Client: The target is an Immunity protein 30 domain-containing protein from Bhargavaea.

Target sequence: MSPARSKLIDYEKLPDIISTAELNKLFKEVLELYQQKVYKSHEFLEILFELASRQALTYEILAPEIKSEIDKELCELWNTETYDEVDANLSIVLMLGLENCFEKIKKSLDEDQMSPEIRLEIEQAIKEAGDNISDPYWGMKE

Starting minibinder: MNELVRELKALLEAAGGRPSSYYRRQGDFLIRRMQRALETGASEETIAALEAQIREILRLIRKAMQ

Predicted starting complex, target first:
Amino acid sequence: MSPARSKLIDYEKLPDIISTAELNKLFKEVLELYQQKVYKSHEFLEILFELASRQALTYEILAPEIKSEIDKELCELWNTETYDEVDANLSIVLMLGLENCFEKIKKSLDEDQMSPEIRLEIEQAIKEAGDNISDPYWGMKE
Amino acid sequence: MNELVRELKALLEAAGGRPSSYYRRQGDFLIRRMQRALETGASEETIAALEAQIREILRLIRKAMQ
Repeated sequence: MSPARSKLIDYEKLPDIISTAELNKLFKEVLELYQQKVYKSHEFLEILFELASRQALTYEILAPEIKSEIDKELCELWNTETYDEVDANLSIVLMLGLENCFEKIKKSLDEDQMSPEIRLEIEQAIKEAGDNISDPYWGMKE
Repeated sequence: MNELVRELKALLEAAGGRPSSYYRRQGDFLIRRMQRALETGASEETIAALEAQIREILRLIRKAMQ
């Protein structure tokens, strides 16, 4: 393990309740480390899931600049080769409301070959999100 | 064991491949965090926030199964 990796945060041990301001900082840090090649793609997706799950507990939308950068990275990472990669990427897209990546995901139904399991996963996500991808809390507002 | 956690576990198991993996992954996350919160004596505010989310995920999963 490189010296930079030895100083990495254990994101699973973060508090469950974290402010959106602190989460914005953490997302930015993870983006920078990923762009510097500290994280492999699967590590990046696992960390994004930990942060996105905590963002969901705030009922707030991530800062637009950071959301846009995450959206771009997930677009670049999107592929339909394995269920685990689809599962991880798609979950974050829906939790954070990543509109551009979701459009790419929808197009992959027509452009990519994929297993029936993966196709079903994407189709179910489209059905569940409807026209509301930009508001990840649309079904939770009561 | 918290009743909401037991209910969510049962619903996820009964749902099979329905709902989407998004709700399943969020459900699994909430179960893990609630169990840890109870074991470590987390604050009432943390417990209440997790419970509220579990109730919402239960509702959304049930709706998706209709």

All structures and binding outcomes here are computed predictions, untested by experiment.

Phe29, in the binder's second helix, rests against target Phe49 and Ser53. Rate Phe29Trp as positive, negative or null for affinity.

Consultant: Strongly positive, by prediction, so this variant becomes the current lead. Tryptophan keeps both contacts, reaches target Arg54 and Leu57, and hydrogen-bonds to Glu50. Its larger ring probably covers this patch more fully, and its ring NH supplies a donor that phenylalanine lacks.

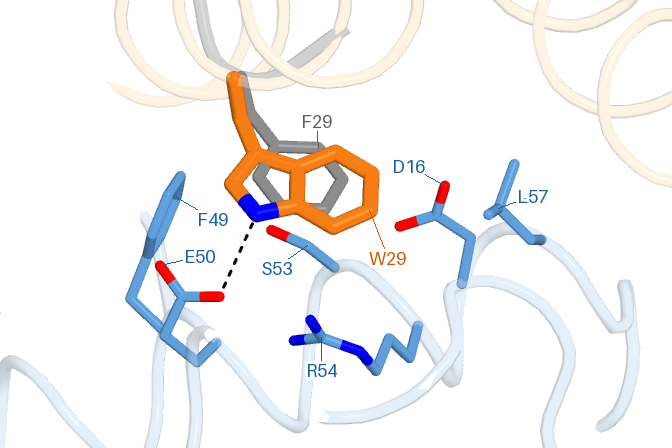
Phe29Trp, with the old side chain gray, the new one orange, and target residues including Phe49, Glu50, Ser53, Arg54 and Leu57 blue. Only one of the repeated predictions is pictured each time, with dashes for its possible hydrogen bonds; a bond that most other predictions lack is treated as absent in the text.

Client: Binder loop residue Ser20 touches target Ala125 and hydrogen-bonds to Glu128, while third-helix Thr46 meets target Asp16. Consider Ser20Thr with Thr46Leu. Does the pair raise, lower or preserve binding?

Consultant: It lowers predicted binding, so the lead stays. Leu46 adds contact with target Ile17, but Thr20 only grazes target Glu121 and Gln124. Losing the Glu128 hydrogen bonds may be the cost, though neither swap is isolated.

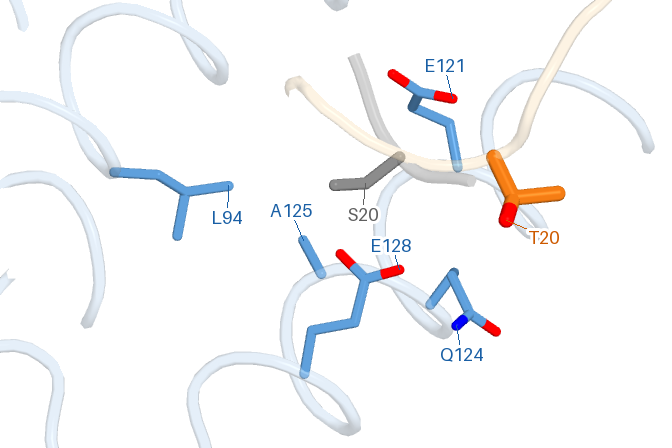
Ser20Thr near target Glu121, Gln124, Ala125 and Glu128.

Client: Binder loop residue Tyr23 lies against target Glu128. Second-helix Arg33 forms a salt bridge with target Asp16 and hydrogen-bonds to the Glu12 and Leu14 backbones. Does Tyr23Gln with Arg33Leu bind more tightly or more loosely than the current lead?

Consultant: Far more loosely, the prediction says, and both are dropped. No reliable binding arrangement emerges, so the new contacts are unknown. Leucine cannot supply arginine's polar interactions, which may contribute.

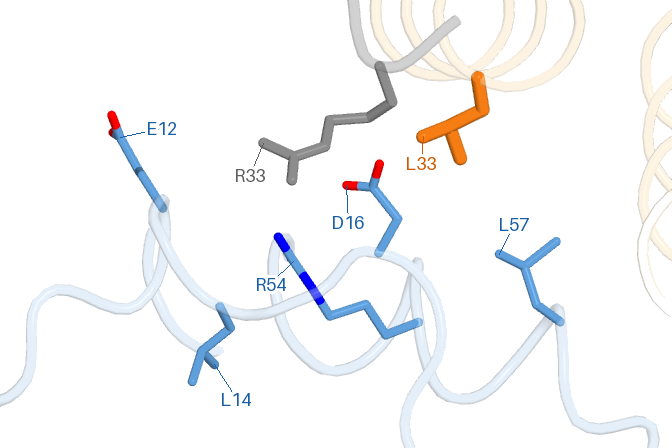
Arg33Leu near target Glu12, Leu14, Asp16 and Arg54.

Client: Binder Trp29 covers the target patch from Phe49 to Leu57, and third-helix Glu56 touches target Met140. Is the interaction likely to be reinforced by Trp29Phe with Glu56Gln?

Consultant: No, it is predicted to be severely undermined, and the lead stands. Gln56 still touches Met140, whereas Phe29 retains only target Ser53. Since tryptophan helps on its own, removing it probably explains most of the decline.

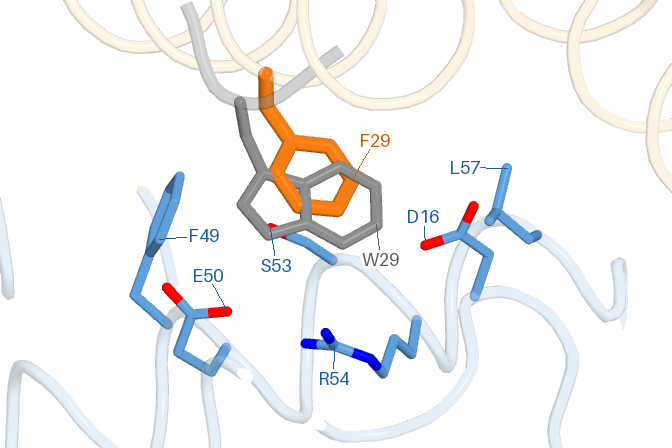
Trp29Phe near target Phe49, Glu50, Ser53 and Leu57.

Client: Binder loop residue Arg18 grazes target Leu120 and Gln124, and third-helix Arg59 hydrogen-bonds to the target's Gly139 backbone. Relative to the current lead, is Arg18Lys with Arg59His tighter or looser?

Consultant: Neither; predicted affinity is similar, and neither swap is kept. Lys18's backbone hydrogen-bonds to target Gln124, and His59 bonds to target Glu142. Losses elsewhere, including binder Gln53's bond to target Ala56, may offset these.

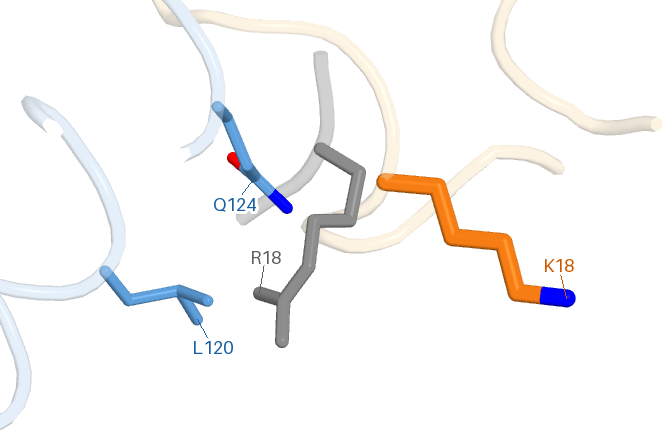
Arg18Lys near target Leu120 and Gln124.

Client: The binder's second-helix Arg25 lies against target Phe49 and Ala88 and pairs with Asp87's charge. Third-helix Leu60 touches target Gly139 and Met140. How do you rate Arg25Lys with Leu60Arg for affinity?

Consultant: Null, by prediction, so the lead stays. Lys25 loses the salt bridge but lies along target Phe49, Asp87 and Ser91, while Arg60 hydrogen-bonds to the target's Pro136 backbone. Lysine, also long and positive, seems a passable substitute here.

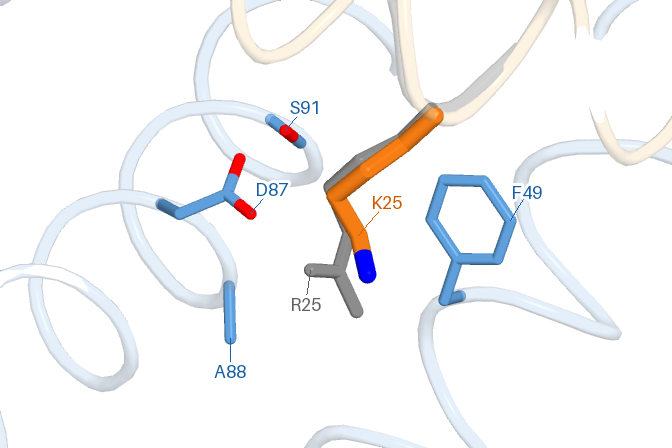
Arg25Lys near target Phe49, Asp87, Ala88 and Ser91.

Client: Consider Arg18Gln with Tyr23Arg, where binder Arg18 skims target Gln124 and binder Tyr23 leans on target Glu128. Do they raise, lower or preserve binding?

Consultant: They preserve computed binding and are not adopted. Gln18 hydrogen-bonds to Gln124 and Arg23 forms a salt bridge with Glu128, but binder Leu60 and Ala64 lose some packing. New polar pairs may gain little when they must compete with water.

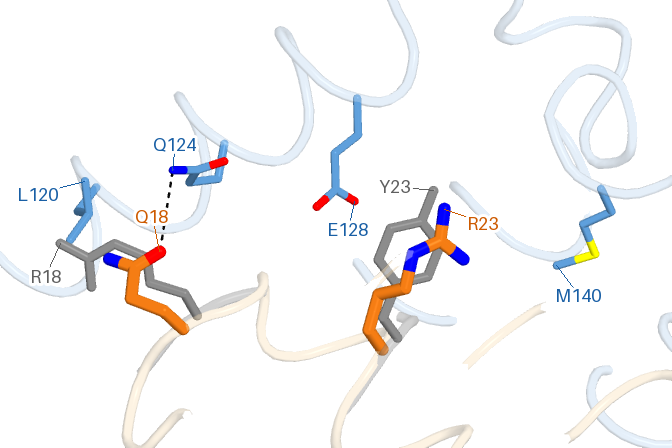
Arg18Gln and Tyr23Arg near target Leu120, Gln124, Glu128 and Met140.

Client: Glu45, in the binder's third helix, only brushes target Ile17. Does Glu45Asp bind more tightly or more loosely?

Consultant: Neither; it is expected to bind about as well, leaving the lead unchanged. The shorter aspartate makes no lasting target contact, and there is probably little to lose at this fringe.

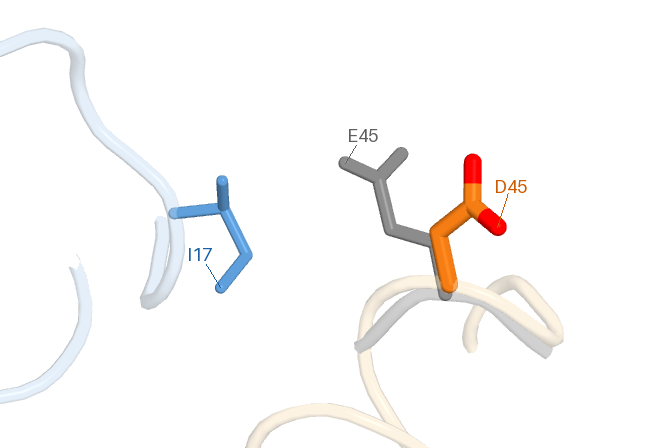
Glu45Asp near target Ile17.

Client: Binder loop residue Tyr22 sits on target Leu94 and Met95, and binder Glu56 touches target Met140. Is the interaction likely to be reinforced by Tyr22Ala with Glu56Asp?

Consultant: Yes, reinforced in the prediction, making this the current lead. Ala22 settles against target Ala125, its backbone hydrogen-bonding to Glu128. Asp56 keeps Met140 and adds a hydrogen bond to target Tyr59. Binder Pro19, Ser21 and Arg25 gain contacts too. Smaller side chains may let the binder reseat itself, though the credit belongs to the pair.

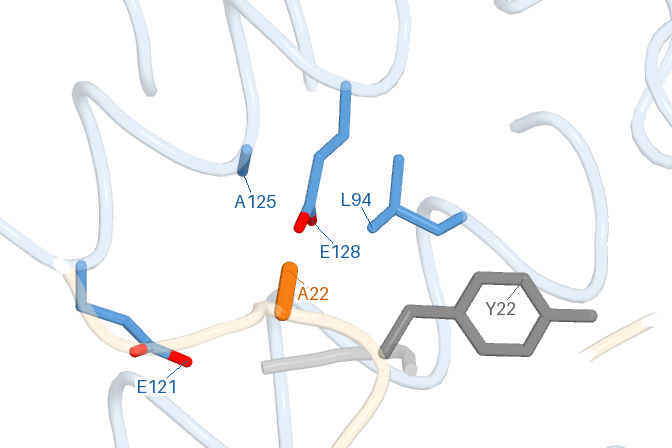
Tyr22Ala, with the old binder laid onto the new pose, near target Leu94, Glu121, Ala125 and Glu128.

Client: Binder Ser20 now hydrogen-bonds to target Glu121, and binder Arg59 hardly reaches target Gly139 and Met140. Relative to the current lead, is Ser20Asp with Arg59Pro tighter or looser?

Consultant: Neither; modelled affinity roughly matches the lead, which stays. Asp20 skims target Gln124 and Glu128, and Pro59 has no stable partner. Binder Glu45 and Ala49 gain contact with target Ile17, perhaps balancing losses elsewhere. Proline often disrupts helices, but no net penalty appears.

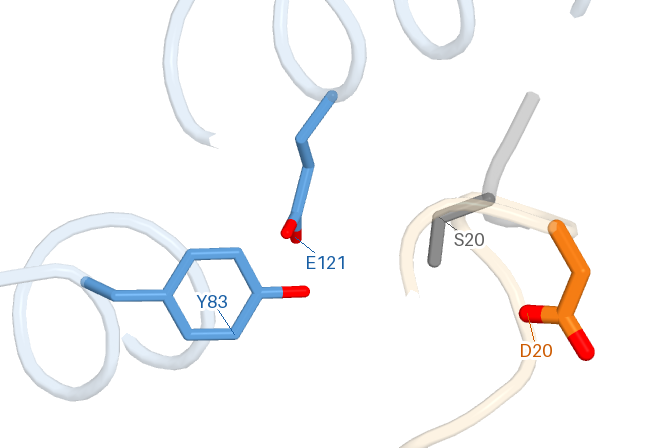
Ser20Asp near target Tyr83 and Glu121.

Client: Binder Trp29 still covers its patch and bonds to target Glu50, while binder Arg33 holds target Glu12, Leu14 and Asp16. Rate Trp29Ile with Arg33Tyr for affinity.

Consultant: Strongly negative, by prediction, so both are discarded. Ile29 keeps only target Phe49 and Ser53. Tyr33 touches target Asp16 and Leu57 without arginine's salt bridge or hydrogen bonds. The result fits a preference for tryptophan's broad ring, although either swap could contribute.

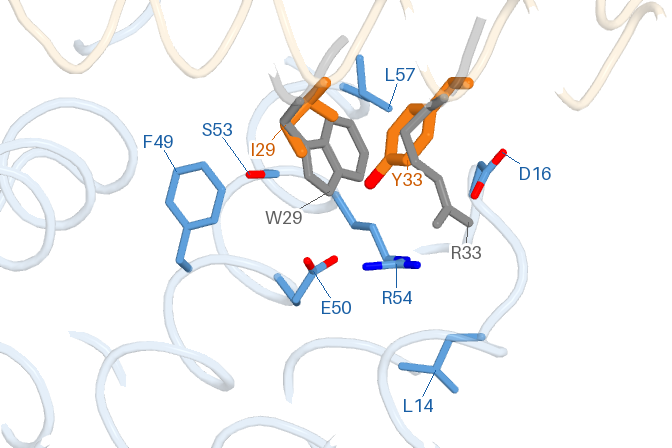
Arg33Tyr and Trp29Ile near target Asp16, Phe49, Glu50, Ser53 and Leu57.

Client: Binder Arg18 now lacks a consistent partner, while Arg25 forms salt bridges with target Asp84 and Asp87 and touches Phe49, Ala88 and Ser91. Consider Arg18His with Arg25Ile. What happens to binding?

Consultant: It is predicted to fall, so the lead stays. His18 remains unengaged, and Ile25 touches only target Phe49 and Asp87. The likely problem is a short, uncharged side chain facing the acidic pair.

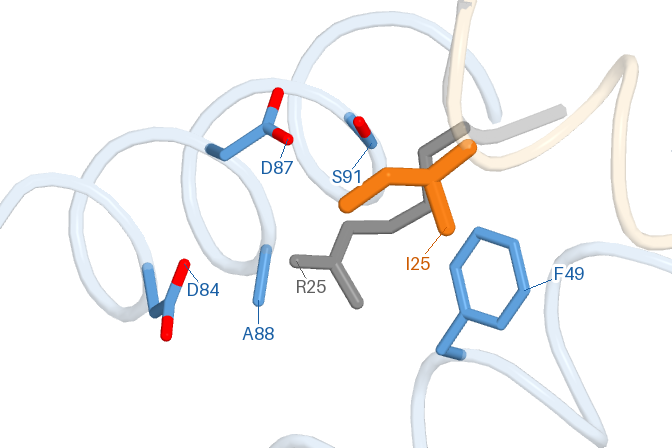
Arg25Ile near target Phe49, Asp84, Asp87, Ala88 and Ser91.

Client: The binder's second-helix Arg32 has no persistent target contact, and its Glu45 brushes target Ile17. Does Arg32Tyr with Glu45Lys bind more tightly or more loosely?

Consultant: Neither; it is expected to bind about as well and is not kept. Neither new side chain engages the target steadily, which probably explains why even a charge reversal is tolerated.

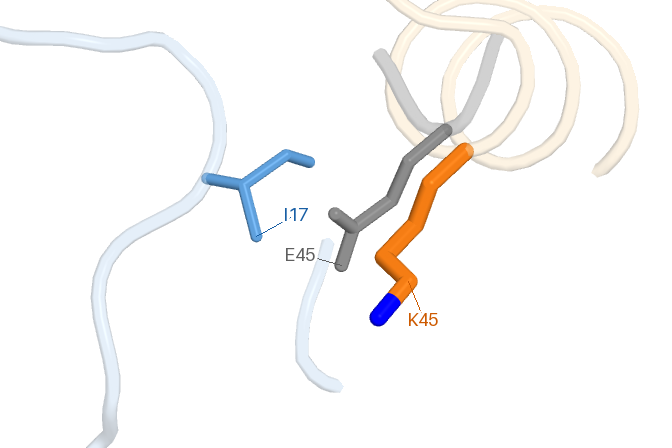
Glu45Lys near target Ile17.

Client: Is the interaction likely to be reinforced by Arg32Tyr alone, at that same unengaged binder position?

Consultant: No, the prediction leaves it as is, and the lead stands. Tyr32 again finds no regular partner. This suggests that the previous pair hides no large opposing effects.

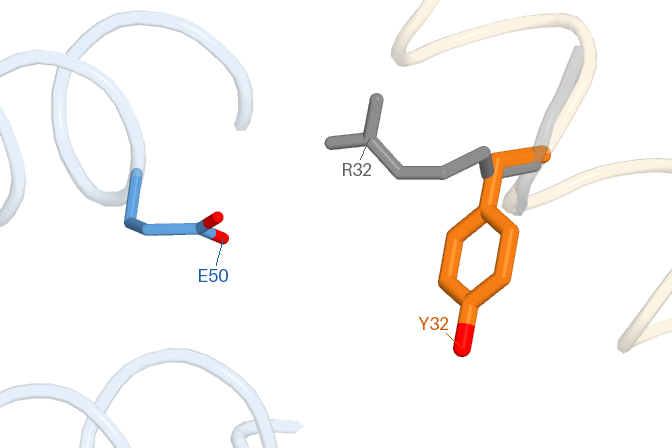
Arg32Tyr near target Glu50.

Client: Binder Ala22 contacts target Ala125 and Glu128, and binder Thr46 touches target Asp16. Relative to the current lead, is Ala22Tyr with Thr46Asn tighter or looser?

Consultant: Neither; computed affinity is similar, so the lead stays. Tyr22 returns to target Leu94 and Met95, the neighbouring serines rearrange their hydrogen bonds, and Asn46 bonds to Asp16. The loop may have two workable arrangements, or Asn46 may compensate for the tyrosine.

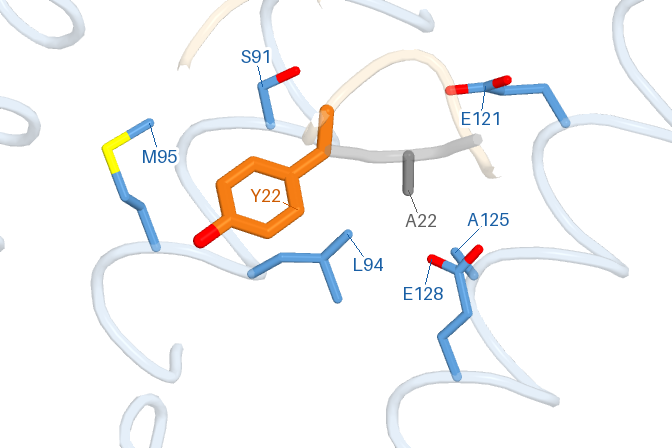
Ala22Tyr near target Leu94, Met95, Ala125 and Glu128.

Client: Binder Arg33 pairs with target Asp16 but also sits near the target's positive Arg54. Third-helix Ala49 grazes target Ile17 and Leu57. Rate Arg33Glu with Ala49Ile for affinity.

Consultant: Null in the prediction, and neither is adopted. Glu33 loses arginine's bonds and faces Asp16's like charge. However, Ile49 nestles against target Ile17, Leu57 and Tyr59, and binder Arg32 gains salt bridges to target Glu12 and Glu50. These gains plausibly compensate, so Arg33 appears replaceable in this setting.

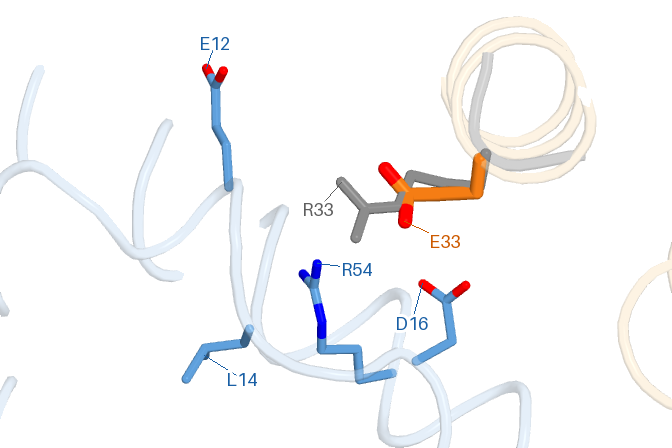
Arg33Glu near target Glu12, Leu14, Asp16 and Arg54.

Client: Binder Tyr23 rests on target Glu128, while binder Asp56 hydrogen-bonds to target Tyr59 and touches Met140. Consider Tyr23Arg with Asp56Gly. Do they raise, lower or preserve binding?

Consultant: They raise predicted binding, and this variant becomes the current lead. Arg23 lies against target Leu94. Gly56 makes only glancing contact, but binder Ile57 now meets target Met140, and binder Leu60 forms a backbone-to-backbone hydrogen bond with target Gly139. Removing a side chain may let that target loop approach the helix. Arg23 brings no gain in its earlier pairing, which hints at glycine without isolating it.

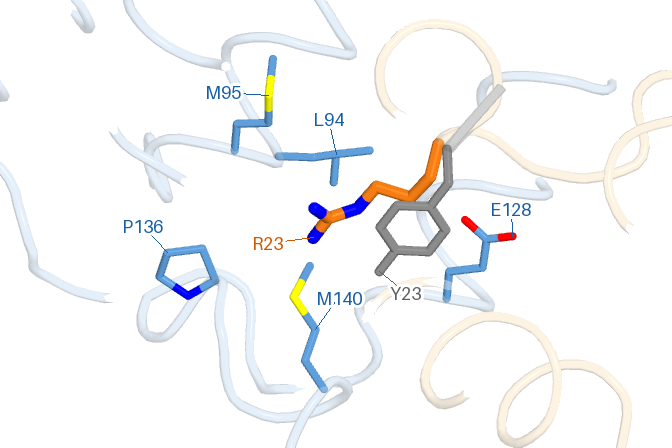
Tyr23Arg near target Leu94, Met95, Glu128, Pro136 and Met140.

Client: Binder Gly56 skims target Tyr59, Gly139 and Met140, and third-helix Lys63 hydrogen-bonds to the target's Lys141 backbone. Does Gly56Glu with Lys63Met bind more tightly or more loosely?

Consultant: More loosely, by prediction, so the lead stays. Glu56 touches Met140, but Met63 disengages and binder Leu60 loses its hold on Gly139. Binder Ala52 also loses its bond to target Tyr59. Renewed bulk at position 56 and the missing lysine bond could both matter.

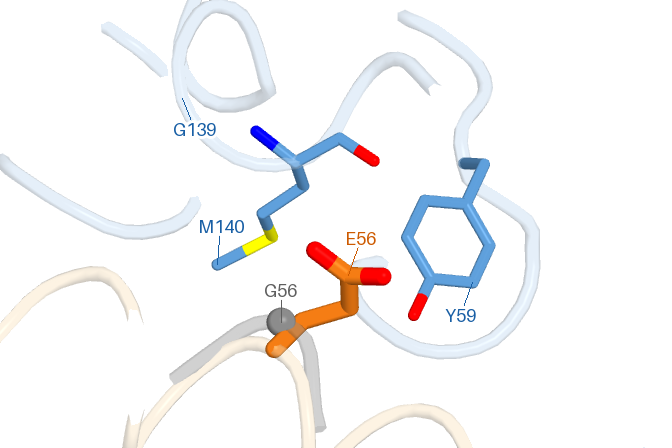
Gly56Glu near target Tyr59, Gly139 and Met140.

Client: Which design comes out best overall?

Consultant: The current lead, which carries Tyr22Ala, Tyr23Arg, Phe29Trp and Glu56Gly relative to the start and is predicted to bind far better.

Final sequence: MNELVRELKALLEAAGGRPSSARRRQGDWLIRRMQRALETGASEETIAALEAQIRGILRLIRKAMQ

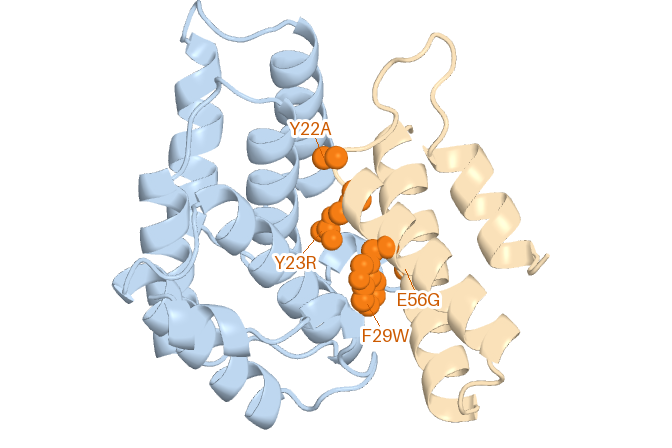
The whole final complex, with the target pale blue, the binder pale orange, and side chains that differ from the start as orange spheres.

Client: What does this target want from a binder?

Consultant: The predictions most clearly favor tryptophan at binder position 29, covering target Phe49, Ser53, Arg54 and Leu57 while bonding to Glu50. They also favor a long, positive side chain at 25, facing target Asp84 and Asp87. Binder Arg33 suits the target's Asp16 region, although other contacts may compensate for it.

Along the binder's third helix, Leu50 and Gln53 meet target Leu57, while Ile57, Leu60 and Lys63 hold the target's Gly139 to Lys141 loop. Paired swaps suggest keeping position 56 small, preferably glycine. In the binder's loop, Ala22 and Arg23 belong to the favored combination, though neither is shown to help alone. Peripheral positions 18, 32 and 45 appear tolerant.

The predictions argue against shrinking Trp29 or placing a short hydrophobic residue at 25. More tentatively, they disfavor leucine or tyrosine at 33, and restoring bulk at 56 while giving up Lys63.